The surface that this binder covers on its target, a DUF4327 family protein from Aphanizomenonaceae, is mostly acidic with a greasy seam through it. Helical residues Glu48, Asp51, Phe52, Gly61, Glu62, Leu64 and Ala65 lie beside a short strand, Ala68 to Asp70, and loop residues Pro27, Thr28, Phe54, Pro59, Val66, Glu67 and Glu71 fill in the edges.

Target sequence: MTQQVIHPMVKLQRKVQSLIESNIIKPTDSIWKIALLYGDDWQHWKRELQDFGFSMQDPIGELLAVEAWDEE

The binder is an antibody Fv with a heavy chain (HC) and a light chain (LC), each numbered sequentially from its first residue.

Starting design, HC then LC: VH: EVQLVESGGGLVQPGGSLRLSCAASGFSIVTAYIHWVRQAPGKGLEWVAEFLSLLGTTYYADSVKGRFTISADTSKNTAYLQMNSLRAEDTAVYYCARLRIRRRRGGTVAYLNYWGQGTLVTVSS VL: DIQMTQSPSSLSASVGDRVTITCRASQSISNKLAWYQQKPGKAPKLLIYSASNLHSGVPSRFSGSRSGTDFTLTISSLQPEDFATYYCQQHFGNPWTFGQGTKVEIK

A model of the two together, with the target as the first chain:
Amino acid sequence: MTQQVIHPMVKLQRKVQSLIESNIIKPTDSIWKIALLYGDDWQHWKRELQDFGFSMQDPIGELLAVEAWDEE
Amino acid sequence: EVQLVESGGGLVQPGGSLRLSCAASGFSIVTAYIHWVRQAPGKGLEWVAEFLSLLGTTYYADSVKGRFTISADTSKNTAYLQMNSLRAEDTAVYYCARLRIRRRRGGTVAYLNYWGQGTLVTVSS
Amino acid sequence: DIQMTQSPSSLSASVGDRVTITCRASQSISNKLAWYQQKPGKAPKLLIYSASNLHSGVPSRFSGSRSGTDFTLTISSLQPEDFATYYCQQHFGNPWTFGQGTKVEIK
Repeated sequence: MTQQVIHPMVKLQRKVQSLIESNIIKPTDSIWKIALLYGDDWQHWKRELQDFGFSMQDPIGELLAVEAWDEE
Repeated sequence: EVQLVESGGGLVQPGGSLRLSCAASGFSIVTAYIHWVRQAPGKGLEWVAEFLSLLGTTYYADSVKGRFTISADTSKNTAYLQMNSLRAEDTAVYYCARLRIRRRRGGTVAYLNYWGQGTLVTVSS
Repeated sequence: DIQMTQSPSSLSASVGDRVTITCRASQSISNKLAWYQQKPGKAPKLLIYSASNLHSGVPSRFSGSRSGTDFTLTISSLQPEDFATYYCQQHFGNPWTFGQGTKVEIK
């Protein structure tokens, strides 16, 4: 069994899922809503999301539908 | 292990209704796009519909729009295809399939990797 | 709707032959094309995704390529287990569409 390093986008997905379970955000909210929860770190996450092809107007649920993240 | 099992096919008269089931195991249906694809006997594949339960997103092929409805029971991890006003041209094997979505920098990769065995619907007088 | 025109509709070939199947999209679809193999009585099986990427476990004799809106599936040396029907499928836009299929038969 190979130990895997958790991809940063998987960590983001888990945090977003936790916020949904706590009723802080909804899957139908736009990705912009994540900015309100990250403060100073938002510019980093905005860039990462855009690099993986997300628009800030996309629903958060599209982030959760991703099964795997590839760096190349 | 990811599995999809269709059921509910059978013989029905034109104008009738059937509900197909797609029981999923090995993954949660809530965050997965489920697609229905059909194949008339001796013919090619025809895409029918897609559904994402988490967002309530649906899209239907024009040939079934207004007559077919996708839904899910997340407590049973099962998707459904309700087929109304059935016509002879709806005769087909119906497959459910799960869309695999991968993201890479600069693009999205998506494909139907997981398919069920299919269920036969025959619409005949 | 985006139409996928697949050719030929059938072909006969011998074991060891090089086989080429083409699909033409009615508009640009980027690389959003997959190739599927289907044997009688079975569900389709993914071979190629993103026009040219070999799916895990698929033999290396299969390859896919793109030139503009023309897409090609090639089997470099046909094997007995490759006699099947092959479909291209675009996922660039809704509705998703398949080519009409190519039946590969033993000569």

In the starting model, every listed contact comes from the HC. Tyr33 in CDR-H1 and Leu54 and Leu55 in CDR-H2 cover the helix and the Pro27 loop. CDR-H3 carries a run of arginines along the acidic strand, where HC Ile101 and Arg103 also pair with the target backbone to backbone. All structures and all rises, falls and ties below are computed, not measured. Whether any of these designs really binds is unknown.

## Round 1: HC L54I and R104T

The first round makes two swaps, L54I in CDR-H2 and R104T in CDR-H3. Together they are favored by the calculation, and both are carried forward in the new incumbent. The contacts don't explain why. HC Leu54 touches target Pro27, Gly61 and Leu64, while Ile54 keeps only Pro27. Thr104 still rests against target Asp70, as Arg104 did, and neighboring HC Gly106 loses a backbone hydrogen bond with target Asp51. One possible reason is that Arg104 formed no salt bridge in the starting model, so removing its charge may cost little. The two swaps arrive together, so neither can claim the gain.

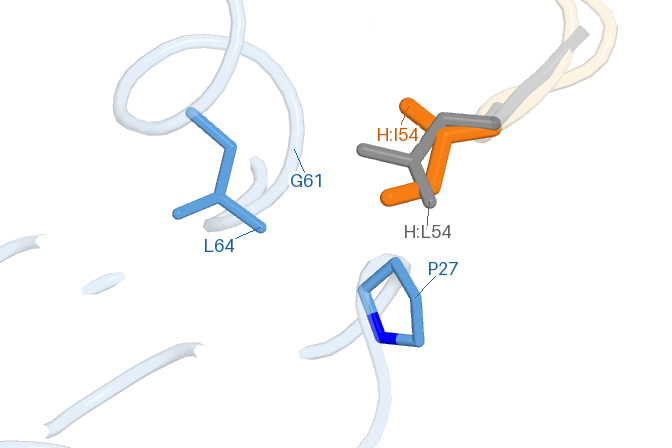
HC L54I beside target Pro27, Gly61 and Leu64, with the old side chain in gray, the new one in orange and the target residues in blue. Only one of the repeated predictions is pictured each time, with dashes for its possible hydrogen bonds; the discussion ignores those that don't recur across predictions.

## Round 2: HC T31S and T108I

Here T31S trims a methyl group in CDR-H1, and T108I puts a larger, greasy side chain far along CDR-H3. Predicted affinity is essentially unchanged, so the incumbent stays. HC Ser31 remains against target Leu64 and adds a side-chain hydrogen bond to that residue's backbone. HC residue 108 has no lasting contact with the target before or after. The extra hydrogen bond may simply be too small a change to register in the estimate.

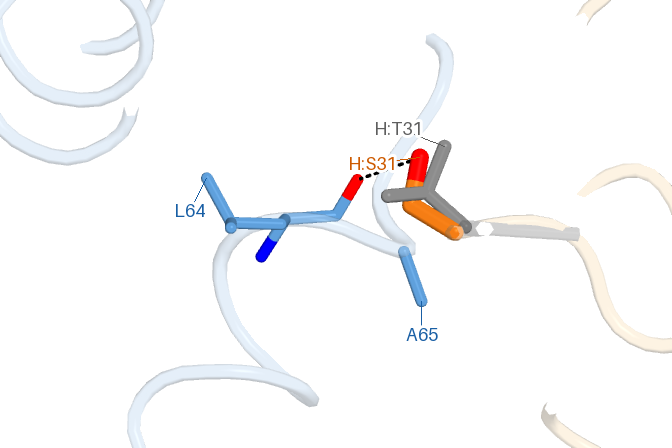
HC T31S near target Leu64 and Ala65.

## Round 3: HC Y33V and R105I

Y33V replaces an aromatic residue in CDR-H1 with a small aliphatic one, and R105I replaces a charged residue in CDR-H3 with a greasy one. The pair is predicted to weaken binding, and the incumbent is kept. HC Tyr33 hydrogen-bonds to target Glu62 and lies over Ala65; Val33 reaches neither. HC Arg105 forms salt bridges with target Glu48, Asp51 and Glu71, whereas Ile105 only leans on Asp51 and Phe52. Losing a positive charge amid three acids is a likely part of the cost, but this round can't separate it from the loss of the tyrosine.

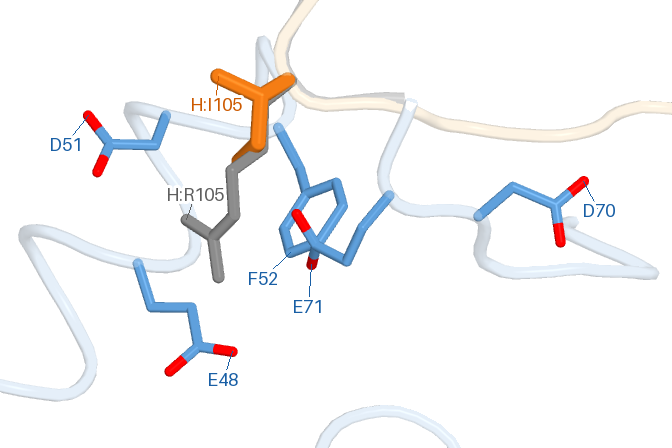
HC R105I among target Glu48, Asp51, Phe52, Asp70 and Glu71.

## Round 4: HC Y33F and R103S

This round swaps the same tyrosine for phenylalanine, which removes only its hydroxyl, and cuts HC Arg103 in CDR-H3 down to serine. The model is predicted to bind far more weakly than the incumbent, which stands. HC Phe33 keeps target Ala65 but loses Glu62. HC Arg103 uses its side chain to hydrogen-bond to the backbone of target Phe52 and Gly53 while covering Phe52, Phe54, Val66 and Trp69. Ser103 gives up those hydrogen bonds and Phe54, though its backbone pairing with Ala68 and Asp70 survives. Serine is probably too short to do the arginine's work. A few new contacts nearby, including HC Arg105 against Glu71, don't make up the difference.

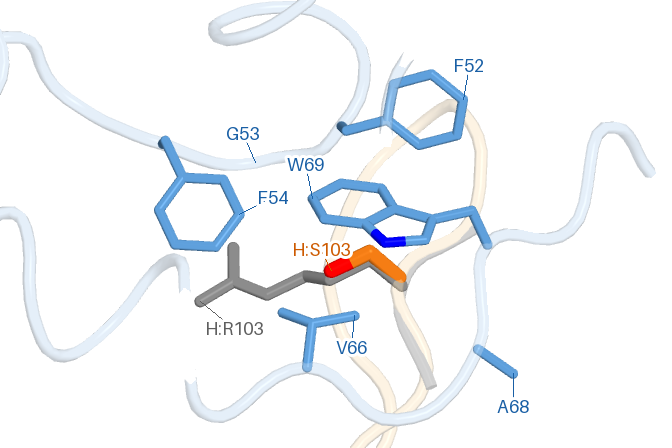
HC R103S near target Phe52, Gly53, Phe54, Val66, Ala68 and Trp69.

## Round 5: HC I54L and I101Y

I54L restores the original leucine in CDR-H2, and I101Y places a large aromatic residue in CDR-H3. The calculation sees no real difference, and the incumbent is retained. On paper the interface grows. HC Leu54 regains target Gly61 and Leu64, and Tyr101 adds a hydrogen bond to Glu62 and contact with Ala65 while keeping Val66 and its backbone bonds to Glu67 and Ala68. HC Arg103 also picks up a salt bridge with Glu62, although HC Leu55 lets go of that residue. The contacts don't show why so many additions bring no predicted benefit. It is a useful warning against judging a design by the length of its contact list.

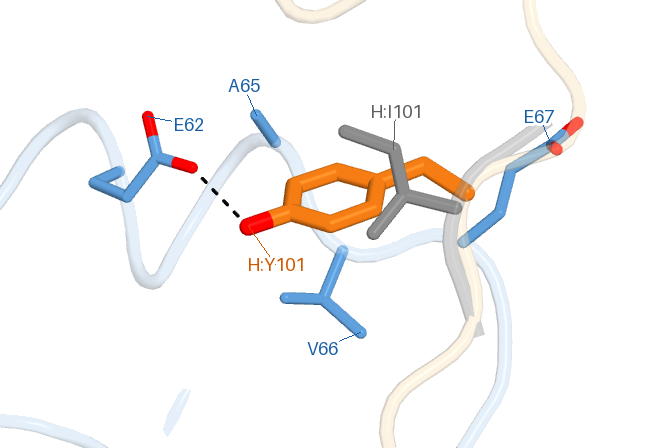
HC I101Y near target Glu62, Ala65, Val66 and Glu67.

## Round 6: HC R102D

A single swap, R102D, reverses the charge of a CDR-H3 residue that faces the target's acidic strand. Predicted binding is about as strong as before, so the swap is not adopted. HC Arg102 has a salt bridge with target Asp70 and rests on Ala68. Asp102 loses the salt bridge but stays on Ala68 and hydrogen-bonds to its backbone, while HC Ile101 drops its own backbone bond there. A lost charge pair may be offset by the new hydrogen bond. At the least, the salt bridge from residue 102 does not look essential.

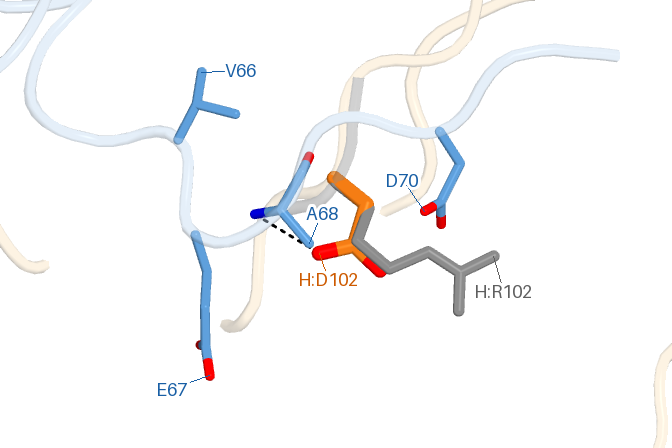
HC R102D near target Val66, Glu67, Ala68 and Asp70.

## Round 7: HC G106R

G106R, again made alone, gives a bare glycine in CDR-H3 a long, positively charged side chain. It is predicted to strengthen binding and becomes part of the incumbent. HC Gly106 has no lasting contact in the previous incumbent, and Arg106 only grazes target Glu72. So slight a touch hardly accounts for the gain by itself. The likelier reason is charge, since a positive group here sits close to a strongly acidic end of the target.

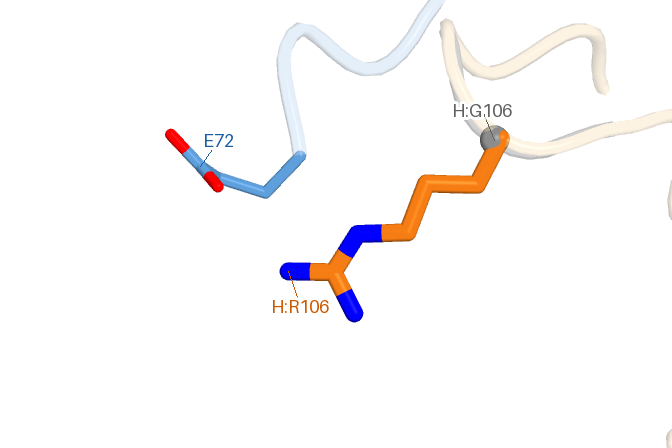
HC G106R beside target Glu72.

## Round 8: HC L55S and T104L

L55S shrinks a greasy CDR-H2 residue and makes it polar, while T104L enlarges a CDR-H3 residue and makes it greasy. Predicted affinity falls sharply, and neither swap is kept. HC Leu55 spans target Pro27, Thr28, Pro59, Gly61 and Glu62; Ser55 holds on to only Pro59 and Gly61. HC Leu104 keeps Asp70 and adds Glu72. Elsewhere, HC Tyr33 loses its packing against Glu62, and HC Ile101 loses Val66 and a backbone bond to Ala68. The small, polar serine is probably a poor filler for this pocket, though the leucine at 104 may share the blame.

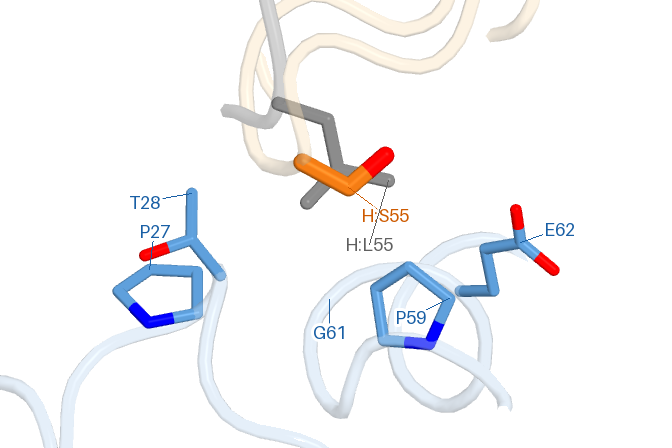
HC L55S near target Pro27, Thr28, Pro59, Gly61 and Glu62.

## Round 9: HC R103L

R103L returns to the central arginine of CDR-H3, this time with no partner swap. The calculation disfavors it, and the incumbent holds. The comparison is unusually clean: HC Leu103 covers the same target residues, Phe52, Phe54, Val66 and Trp69, and keeps the same backbone pairing with Ala68 and Asp70. What disappears is the side-chain hydrogen bonding to the backbone of Phe52 and Gly53. This suggests that greasy cover alone is not enough here, and that the arginine's polar, charged end matters.

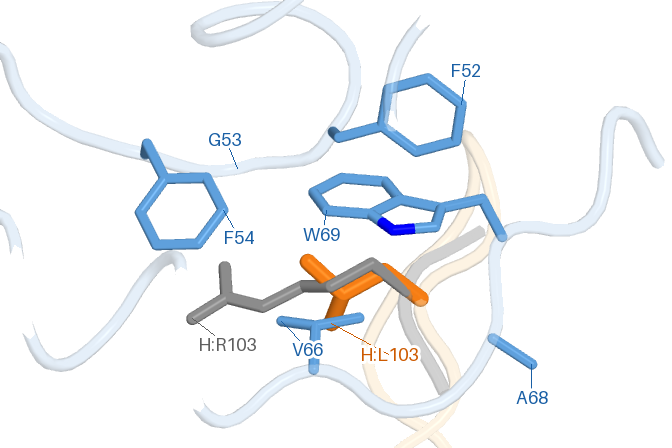
HC R103L near target Phe52, Gly53, Phe54, Val66, Ala68 and Trp69.

## Round 10: HC L52P

L52P, a lone swap, puts a rigid proline at the start of CDR-H2's contact region. The result is predicted to bind much more weakly, and the leucine stays. HC Leu52 sits against target Ala65, and Pro52 touches nothing for long. The damage spreads, too: HC Tyr33 loses both its hydrogen bond to Glu62 and its packing there, and HC Leu55 comes away from Pro27. Proline's rigidity may well disturb the loop and its neighbors, which would explain losses beyond the swapped residue.

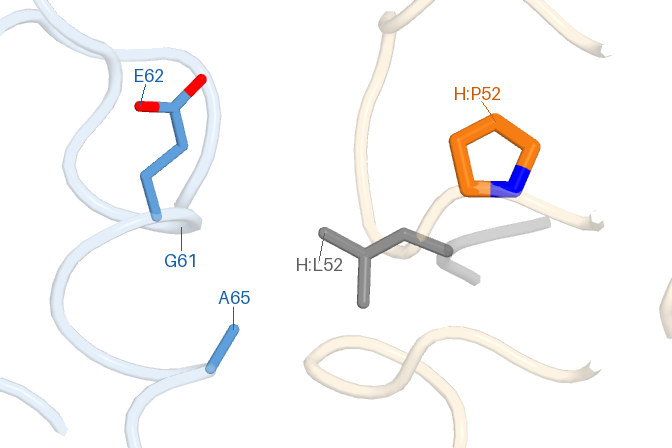
HC L52P near target Gly61, Glu62 and Ala65.

## Round 11: HC I54V and I101K

I54V shaves a carbon from a CDR-H2 side chain, and I101K exchanges a greasy CDR-H3 residue for a charged one. Predicted binding is weaker, so both are dropped. HC Val54 keeps target Pro27 and adds Gly61. HC Lys101 forms a salt bridge with Glu62 but gives up Val66 and the backbone bond to Ala68, retaining the one to Glu67. Lysine is presumably a poor match for the greasy Val66, and its new charge pair does not compensate. With two swaps, that remains a suspicion.

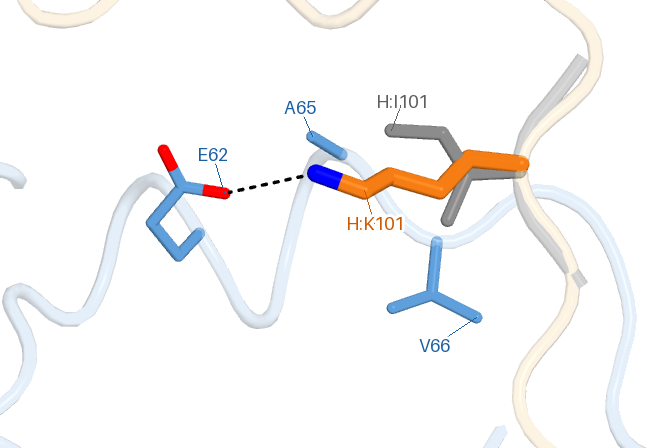
HC I101K near target Glu62, Ala65 and Val66.

## Round 12: HC Y33F and R103Q

Y33F returns in CDR-H1, now paired with R103Q, which keeps a polar side chain but removes the charge. The pair is strongly disfavored by the calculation, and the incumbent is unchanged. HC Phe33 again holds target Ala65 without Glu62. HC Gln103 covers the same residues as the arginine and still hydrogen-bonds to the backbone of Phe52, but not to that of Gly53. Glutamine's missing charge may matter on so acidic a surface, yet the lost tyrosine hydroxyl could contribute as much.

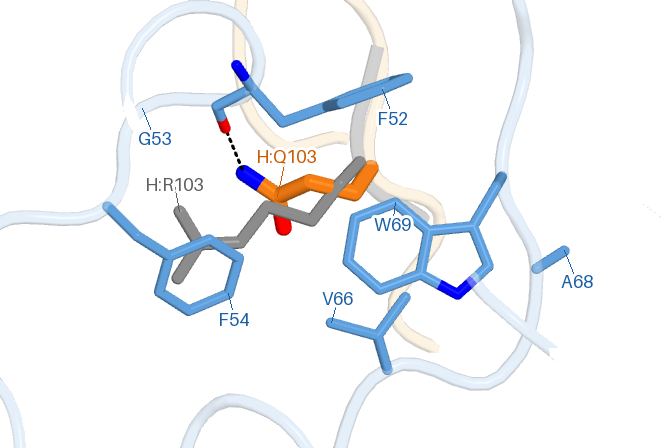
HC R103Q near target Phe52, Gly53, Phe54, Val66, Ala68 and Trp69.

## Round 13: HC T104P and Y114R

T104P brings a proline into the middle of CDR-H3, and Y114R places a positive charge near the loop's far end. Together they are predicted to bind more weakly than the incumbent, which remains in place. HC Thr104 rests firmly on target Asp70; Pro104 makes only glancing contact with Asp51, Phe52 and Asp70. HC Tyr114 brushes Glu67, and Arg114 misses it. HC Arg105 gains Asp51, while HC Arg102 loses Ala68. A rigid proline may suit this loop badly, but the pair leaves that unproven.

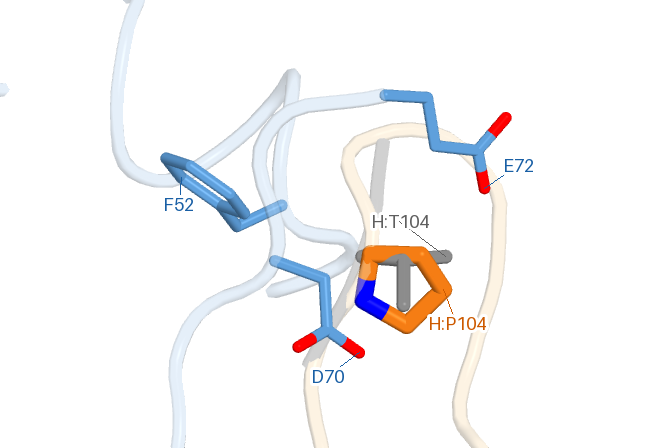
HC T104P near target Phe52, Asp70 and Glu72.

## Round 14: HC R100Y and R102I

This round removes two CDR-H3 arginines at once, R100Y for an aromatic residue and R102I for an aliphatic one. Predicted affinity rises, and both swaps enter the incumbent. Two salt bridges go, from HC Arg100 to target Glu67 and from HC Arg102 to Asp70. In exchange, Tyr100 lies against Glu67 and Ala68, Ile102 stays on Ala68, and HC Arg106 now settles properly against Glu72. Greasier side chains probably suit Ala68 better, and HC Arg98 still supplies a charge partner for Glu67. The credit belongs to the pair.

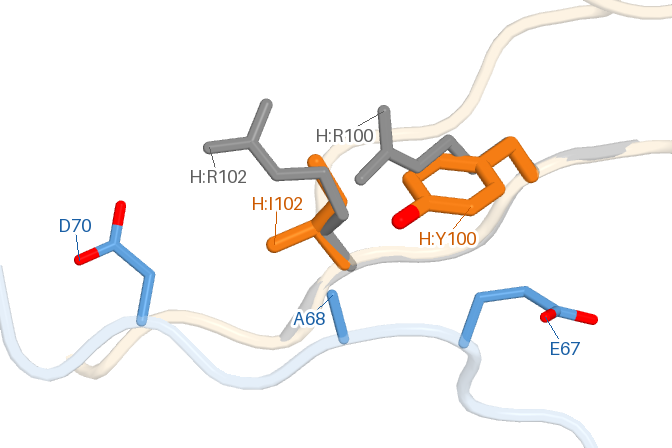
HC R100Y and R102I near target Glu67, Ala68 and Asp70.

## Round 15: HC Y33N and T104I

Y33N puts a small polar residue at the CDR-H1 tyrosine position, and T104I makes CDR-H3 residue 104 bulkier and greasier. Predicted binding is far weaker, and the incumbent survives. HC Asn33 has no lasting contact, so both target Glu62 and Ala65 are lost from this position. HC Ile104 keeps Asp70 and gains Glu72, and HC Ile54 adds Gly61 and Leu64, but HC Leu55 releases Glu62. Asparagine is probably too small and lacks the aromatic ring, although the isoleucine's share is unknown.

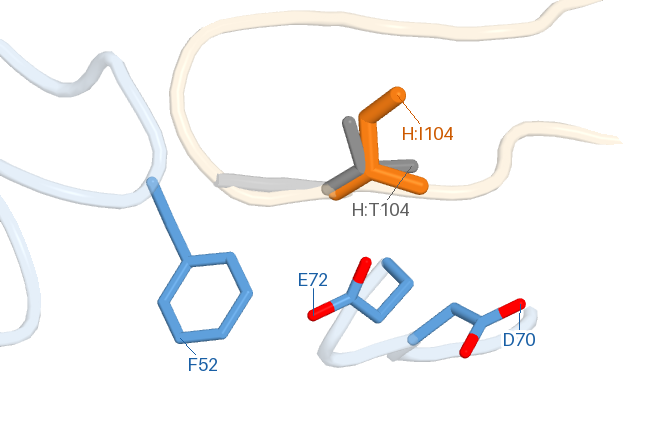
HC T104I near target Phe52, Asp70 and Glu72.

## The resulting design

The best design carries five HC swaps, L54I, R100Y, R102I, R104T and G106R, on an unchanged LC. Its predicted affinity is far above the starting design's, and its interface is modelled with confidence.

Final design, HC then LC: VH: EVQLVESGGGLVQPGGSLRLSCAASGFSIVTAYIHWVRQAPGKGLEWVAEFLSILGTTYYADSVKGRFTISADTSKNTAYLQMNSLRAEDTAVYYCARLYIIRTRRGTVAYLNYWGQGTLVTVSS VL: DIQMTQSPSSLSASVGDRVTITCRASQSISNKLAWYQQKPGKAPKLLIYSASNLHSGVPSRFSGSRSGTDFTLTISSLQPEDFATYYCQQHFGNPWTFGQGTKVEIK

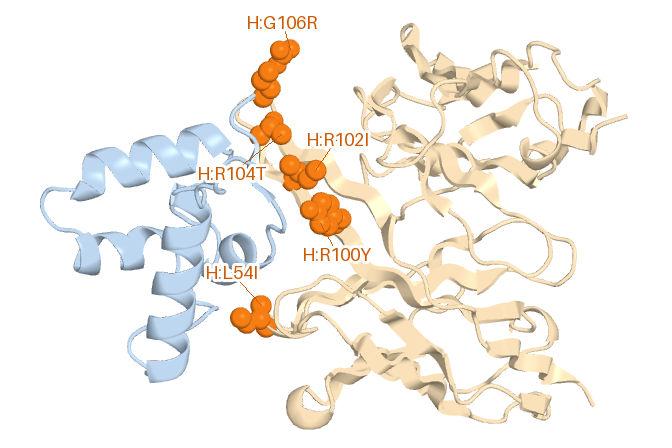
The whole final complex, with the target in pale blue, the binder in pale orange and the side chains that differ from the start as orange spheres.

## What this target wants from a binder

The predictions favor an HC that meets the acidic rim with a few well-placed positive charges and fills the seam with greasy side chains. Arginine at HC 103 has the best support: leucine alone is worse, and serine and glutamine fare far worse alongside Y33F. HC Tyr33 offers both a ring for target Ala65 and a hydroxyl for Glu62. Valine, phenylalanine and asparagine all accompany losses, though never alone.

In CDR-H2, leucine at 52 is favored over proline, and a large greasy residue at 55 looks better than serine, with T104L clouding that comparison. Position 54 seems more forgiving between leucine and isoleucine. In CDR-H3, position 101 appears to accept isoleucine or tyrosine, with lysine doubtful. Arginine at 106 helps on its own, and Arg105 looks worth keeping for its three acidic partners. More arginine is not always better, however, since tyrosine at 100 and isoleucine at 102 together outperform two of them. Threonine at 104 is the safe choice, as leucine, proline and isoleucine each appear only in losing pairs.

The things to avoid are proline at HC 52, small replacements at the main contact positions, and trust in contact counts alone.